Researcher: Which surface of the target, a DUF5659 domain-containing protein from Pantoea, does this nanobody cover? Each chain is numbered sequentially, without an antibody scheme.

Target: MNYKQFQNKIESWEKISFTAIIYSKYGADFEIYALDEHSNTKSRIFLCYAENEAEAQRLVDQFSLWLTKLNNVTRKRLSSEQAMRAALVQQE

Starting nanobody: EVQLVESGGGLVQPGRSLTLSCAASGFTDDDPEFGWYRQAPGKQRELVAAIDDGEEMLADSVKGRFTISRDNAKNSIYLQMNSLRPEDTALYYCAATDDDDDTFYWGQGTQVTVSS

Computed backbone of the complex, before any changes:
């Protein structure tokens, strides 16, 4: 999974603000998830498989940094929209 | 060749401060994302801070105590750690991702030990 595939998958869940990436072992596989740690429902989505624990940890590390990037971009966009709306309200 | 070299680790008493440095070189992306990770004995590695395009993220466990910064002129990334606690004891890693090739790069790690 590359960055664009990751971005598309995270952003397809418009109602969920993910905060963490985790892995878990299920049988012979390792599964990578995105998770909202702070929601009452603890929503999580499946991202991909890993062949072993070392690969799972590598993917969690990489996706964690990518998730911070996506969350920062979203925050910047919302702040700009709020500033633009405030400027329009002050116009006569 | 991309290189990340950490420094600044050591043994300190609880409540003291340390600054970790990461010297970065060899990137072709002019705006890679950088992160600080830590791994305590017997625990999984965790992201504690990240910086991208001047935007900073801090894990909840270190908010209000740690800050992350980047000096583009020195091509260096810093983790300022204040009010250190024994649970901050870990091997700290600088990491980066290059958007152009989706590659993830690690430093060698620097040890931080917080003990009386």
């Amino acid at each position: 999974m590359n960055y664009k595939q990751f971005q598309n998958k995270i952003e397809s869940w418009e109602k969920i603000s993910f905060t963490a990436i985790i892995y878990s072992k299920y049988g012979a596989d390792f599964e990578i998830y995105a998770l909202d740690e702070h929601s009452n429902t603890k929503s999580r989505i499946f991202l991909c498989y890993a062949e072993n624990e070392a690969e799972a940890q590598r993917l969690v590390d990489q996706f964690s940094l990518w998730l911070t990037k996506l969350n920062n971009v979203t925050r910047k966009r919302l702040s700009s929209e709020q500033a633009m709306r405030a400027a329009l309200v002050q116009q006569e | 060749e991309v290189q990340l070299v950490e420094s600044g680790g050591g043994l300190v008493q609880p409540g003291r401060s340390l600054t970790l440095s990461c010297a970065a070189s060899g990137f072709t992306d002019d705006d890679p994302e950088f992160g600080w990770y830590r791994q305590a004995p017997g625990k999984q590695r965790e992201l504690v801070a990240a910086i991208d395009d001047g935007e900073e993220m801090l894990a909840d466990s270190v908010k209000g105590r740690f800050t992350i910064s980047r000096d583009n002129a020195k091509n260096s990334i810093y983790l300022q750690m204040n009010s250190l606690r024994p649970e901050d004891t870990a091997l700290y890693y600088c990491a980066a991702t290059d958007d152009d090739d989706d590659t993830f790069y690690w430093g060698q790690g620097t040890q931080v030990t917080v003990s009386s």

Modeller: Mostly a helical face running from the target's Q57 to K76, with acidic D61, hydrophobic L65, polar T68 and N72, and basic K69, R75 and K76. The nanobody covers it with its CDR loops and framework. All structures and outcomes here come from computation, with no laboratory measurement behind them.

Researcher: The binder's A50, in CDR2, rests against the target's T68. Does A50→F compromise recognition?

Modeller: Yes, predicted recognition is severely compromised. No reliable pose emerges, perhaps because a ring cannot fit where the methyl sits. The starting design remains the incumbent, our best so far.

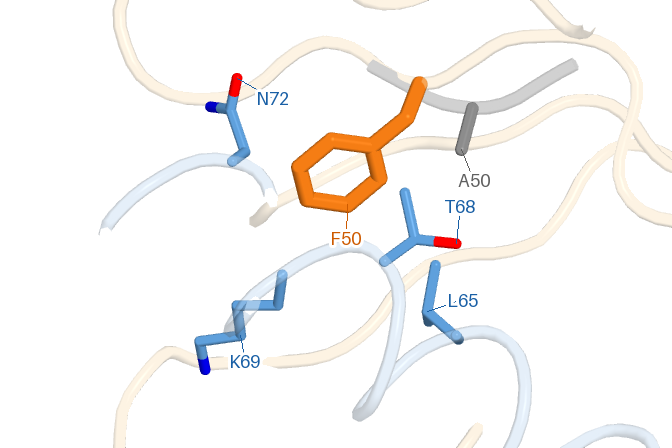
A50→F, with the old side chain gray, the new one orange, and target residues L65, T68, K69 and N72 blue. In every panel, a dashed line is a polar contact in that particular model; the text follows the consensus of the predictions, so the two can differ.

Researcher: CDR2's E55 touches the target's N72 and K76 and forms a salt bridge with R75. Is binding lost with E55→Y?

Modeller: No, predicted binding improves, and this mutant becomes the incumbent. Tyrosine lies against the target's T68, N72 and R75, suggesting that broad ring contact outweighs the salt bridge. The binder also gains hydrogen bonds from D52 to target N72 and from R45 to target Q57, while losing the one from E33 to target T68.

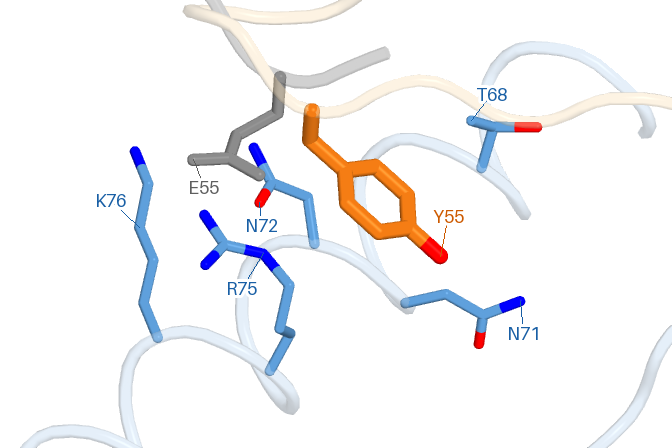
E55→Y beside target T68, N71, N72, R75 and K76.

Researcher: CDR3's T97 contacts the target's L65. Would T97→W count as affinity-maturing?

Modeller: No, it sharply erodes predicted affinity and is dropped. Tryptophan still meets L65, but the pose shifts, and the binder's E33 loses its packing against target L65 and K69 despite gaining a salt bridge to K69. The ring may be too bulky for its present surroundings.

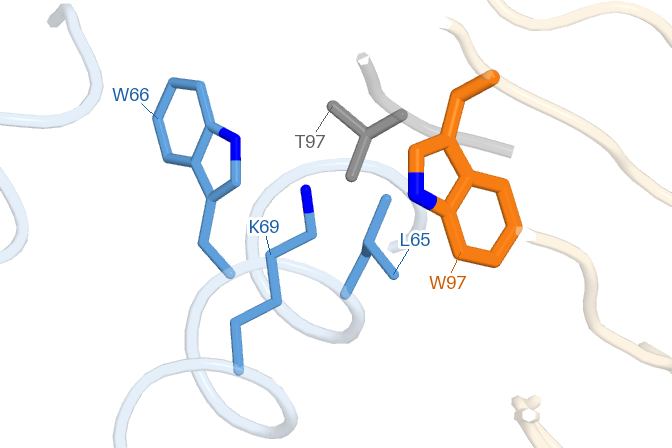
T97→W beside target L65, W66 and K69.

Researcher: CDR1's E33 touches the target's L65 and K69, hydrogen bonding to the latter's backbone. In CDR3, T97 meets that leucine and D99 pairs with that lysine. How do E33→A, T97→W and D99→E together affect the thermodynamic favourability of binding?

Modeller: It goes up in the prediction, and all three carry forward. A33 keeps contact with target L65, W97 now lies against target Y3, W66 and K69, and E99 only grazes the surface. The binder's D52 picks up a salt bridge to K69. Since tryptophan fares badly alone, alanine may make room for it, though no substitution can be credited individually.

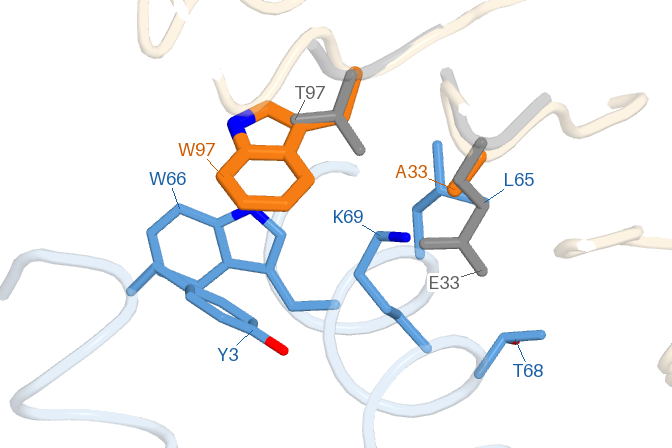
T97→W and E33→A beside target Y3, L65, W66 and K69.

Researcher: The binder's F34 in CDR1 and A95 in CDR3 brush target L65, while its A50 meets target T68. Do F34→L, A50→H and A95→P compromise recognition?

Modeller: Yes, modelled recognition suffers badly, with no dependable pose, so the incumbent stays. Crowding at position 50 would fit the phenylalanine result, but either other substitution could disturb the fold.

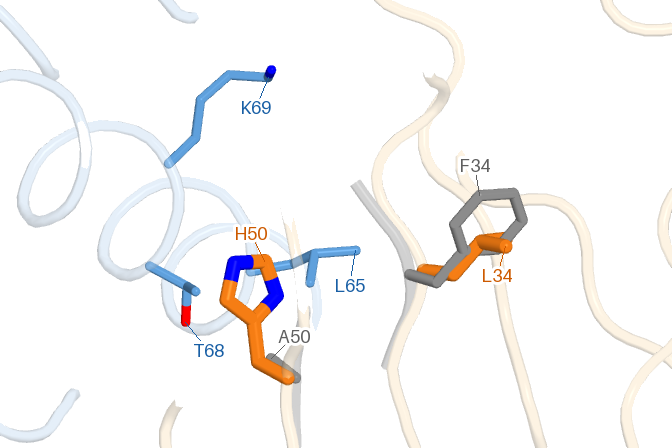
A50→H and F34→L, overlaid on the earlier pose, beside target L65, T68 and K69.

Researcher: CDR2's D52 has that salt bridge to target K69 and hydrogen bonds to N72. Is binding lost with D52→P?

Modeller: Yes, predicted binding declines steeply, and aspartate stays. The mutant has no convincing pose. Proline removes the charge and constrains the backbone, which probably dismantles this polar network.

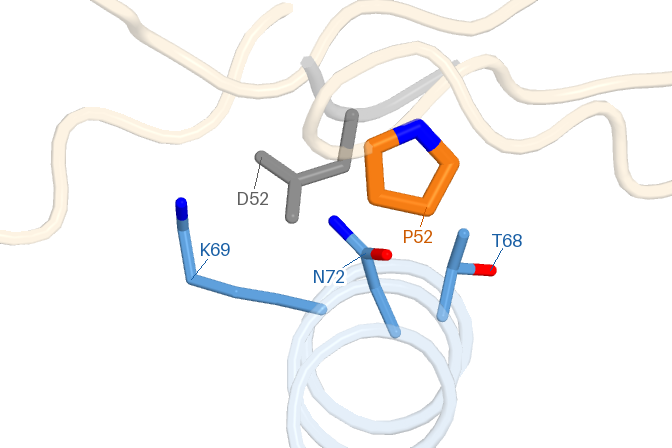
D52→P, overlaid on the earlier pose, beside target T68, K69 and N72.

Researcher: CDR3's D102 now only skims the target's W66. Would D102→S mature affinity?

Modeller: No, computed affinity stays about flat, and the incumbent stands. Serine makes no lasting contact, while the binder's E99 gains packing against target Y3 and its W97 loses packing against target K69. Position 102 seems peripheral in this design.

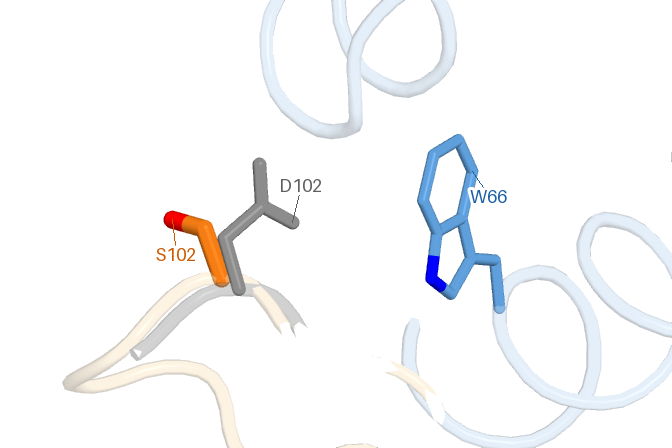
D102→S beside target W66.

Researcher: CDR2's M57 lightly touches the target's T68. How does M57→E affect the favourability of binding?

Modeller: Predicted favourability goes up, making this the incumbent. Glutamate sits against T68 and hydrogen bonds to both it and the target's N71. A carboxylate likely suits these polar neighbours better than methionine, a poor hydrogen bond acceptor.

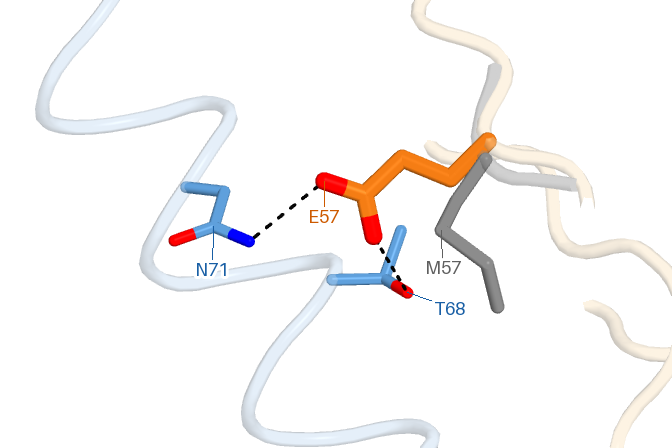
M57→E beside target T68 and N71.

Researcher: The binder's A50 meets target T68, its W97 meets target Y3, W66 and K69, and its CDR3 residue F104 covers target D61, Q62 and L65. Do A50→Y, W97→F and F104→N compromise recognition?

Modeller: Yes, recognition is predicted to be far poorer, and none is kept. There is no trustworthy pose. Added bulk at 50 and lost aromatic surface in CDR3 are both plausible causes, which this mutant cannot separate.

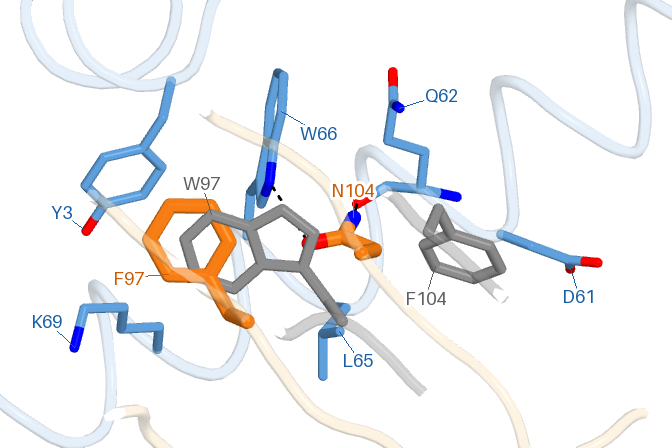
W97→F and F104→N beside target Y3, D61, Q62, L65, W66 and K69.

Researcher: CDR1's D31 and F34 graze target K69 and L65 respectively, while CDR2's Y55 spans target T68, N71, N72 and R75. Is binding lost with D31→F, F34→I and Y55→D?

Modeller: Yes, modelled binding declines greatly, so the incumbent holds. F31 finds no stable contact and I34 remains marginal. D55 touches target N72 and forms a salt bridge with K76, but the binder loses E57's hydrogen bonds and F104's contact with target D61. Removing the tyrosine ring may contribute, though it is not isolated here.

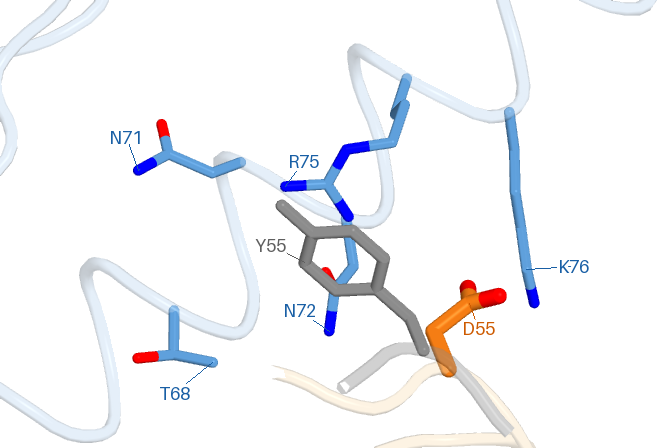
Y55→D beside target T68, N71, N72, R75 and K76.

Researcher: The binder's A33 rests on target L65, its F34 brushes that leucine, and its Y55 covers the patch around target N72. Would A33→R, F34→L and Y55→T be affinity-maturing?

Modeller: No, they erode expected affinity severely and are discarded. Without a credible pose, crowding at 33 and the missing ring at 55 are only possible explanations.

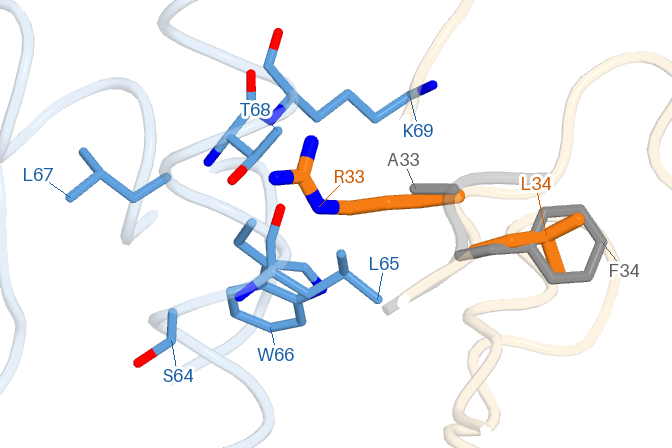
A33→R and F34→L, overlaid on the earlier pose, beside target S64 through K69.

Researcher: How does Y55→R alone, replacing the binder's ring over target T68, N71, N72 and R75, affect the favourability of binding?

Modeller: It goes far down in the prediction, and tyrosine stays. No reliable pose appears. Arginine probably sacrifices ring packing while bringing positive charge near the target's R75 and K76.

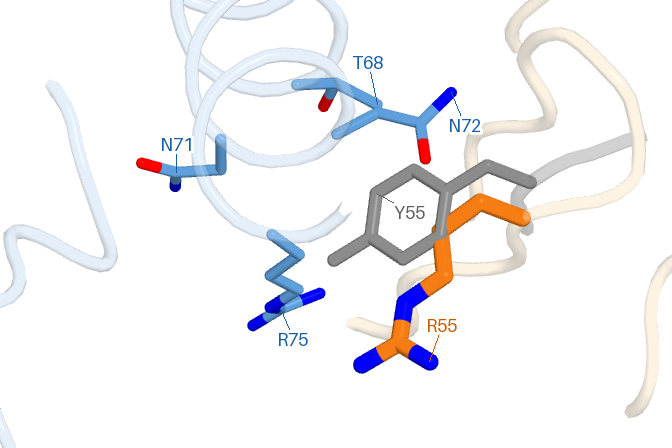
Y55→R beside target T68, N71, N72 and R75.

Researcher: The binder's D31 just reaches target K69. Does D31→S compromise recognition?

Modeller: No, predicted recognition is essentially unaffected, and the incumbent is retained. Serine touches K69 just as faintly, and the binder's E99 settles against target Y3. The charge at 31 appears to add little.

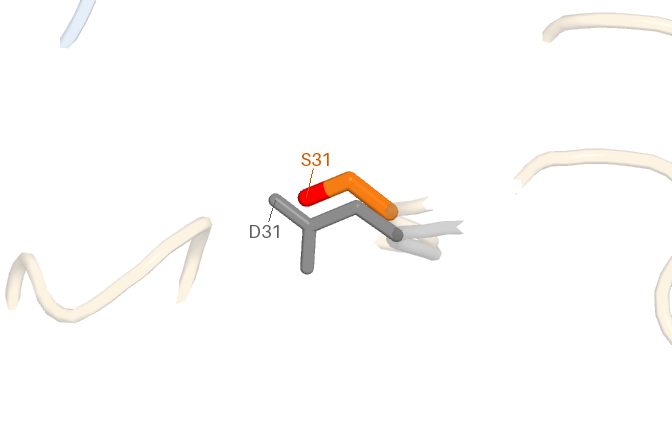
D31→S, with no target residue close enough to draw.

Researcher: Is binding lost with A33→R alone, where the binder's alanine sits against target L65?

Modeller: Yes, computed binding falls sharply, so alanine stays. No pose is dependable. Since glutamate is accommodated here in earlier designs, arginine's length beside the binder's W97, its charge near target K69, or both may be responsible.

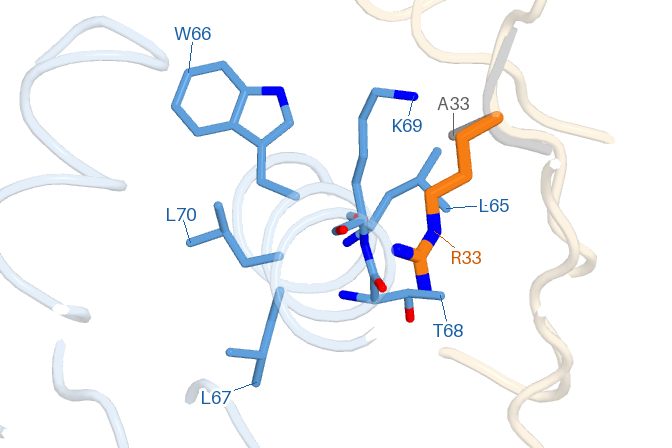
A33→R, overlaid on the earlier pose, beside target L65 through L70.

Researcher: Would D52→W, replacing the binder's links to target K69 and N72, be affinity-maturing?

Modeller: No, it heavily erodes predicted affinity and is not adopted. The mutant cannot be placed with confidence. As with proline, losing the carboxylate is a likely cause, here perhaps compounded by bulk.

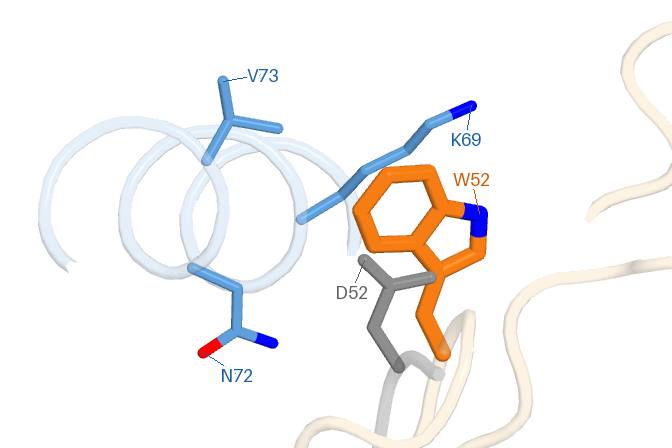
D52→W beside target K69, N72 and V73.

Researcher: CDR1's G35 makes glancing contact with target L65. How does G35→I affect the favourability of binding?

Modeller: Modelled favourability drops steeply, and glycine stays. No convincing pose emerges, possibly because a branched side chain has no room beneath the target helix.

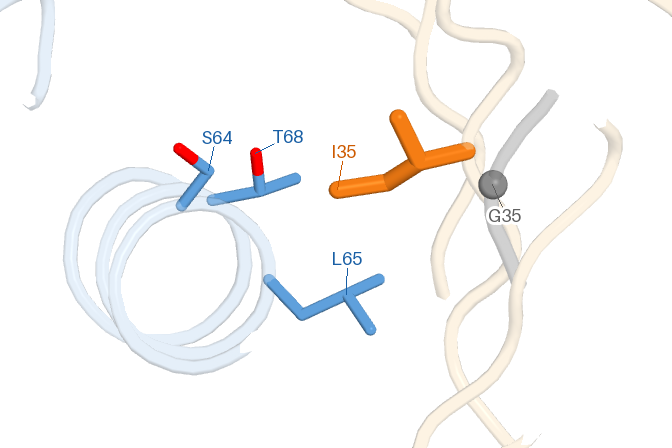
G35→I, overlaid on the earlier pose, beside target S64, L65 and T68.

Researcher: Which design is best overall?

Modeller: The one carrying E33→A, E55→Y, M57→E, T97→W and D99→E. Its predicted binding is far better than the starting design's, and its interface is confidently modelled.

Final nanobody: EVQLVESGGGLVQPGRSLTLSCAASGFTDDDPAFGWYRQAPGKQRELVAAIDDGYEELADSVKGRFTISRDNAKNSIYLQMNSLRPEDTALYYCAAWDEDDDTFYWGQGTQVTVSS

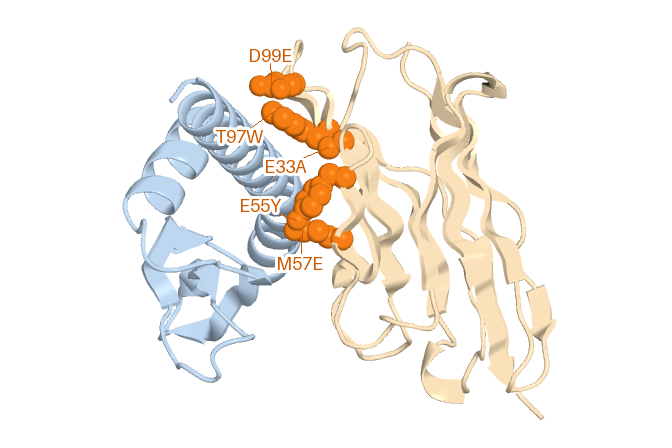
The whole final complex, with the target pale blue, the binder pale orange, and side chains that differ from the start as orange spheres.

Researcher: What does this target want from a binder?

Modeller: In CDR2, the predictions favour tyrosine at 55 across target T68, N71, N72 and R75, aspartate at 52 for target K69 and N72, and glutamate at 57 for target T68 and N71. In CDR3, they favour tryptophan at 97 against target Y3, W66 and K69, a benefit seen only alongside the binder's A33 and E99. The binder's Y37, R45, F104 and W106 surround target D61, though none is varied alone. Its positions 31 and 102 each tolerate serine.

The predictions also favour keeping binder positions 33, 35 and 50 small where they face target L65 and T68. They argue against adding bulk there, placing arginine at 33 or 55 near the target's basic residues, or giving up the aspartate at 52.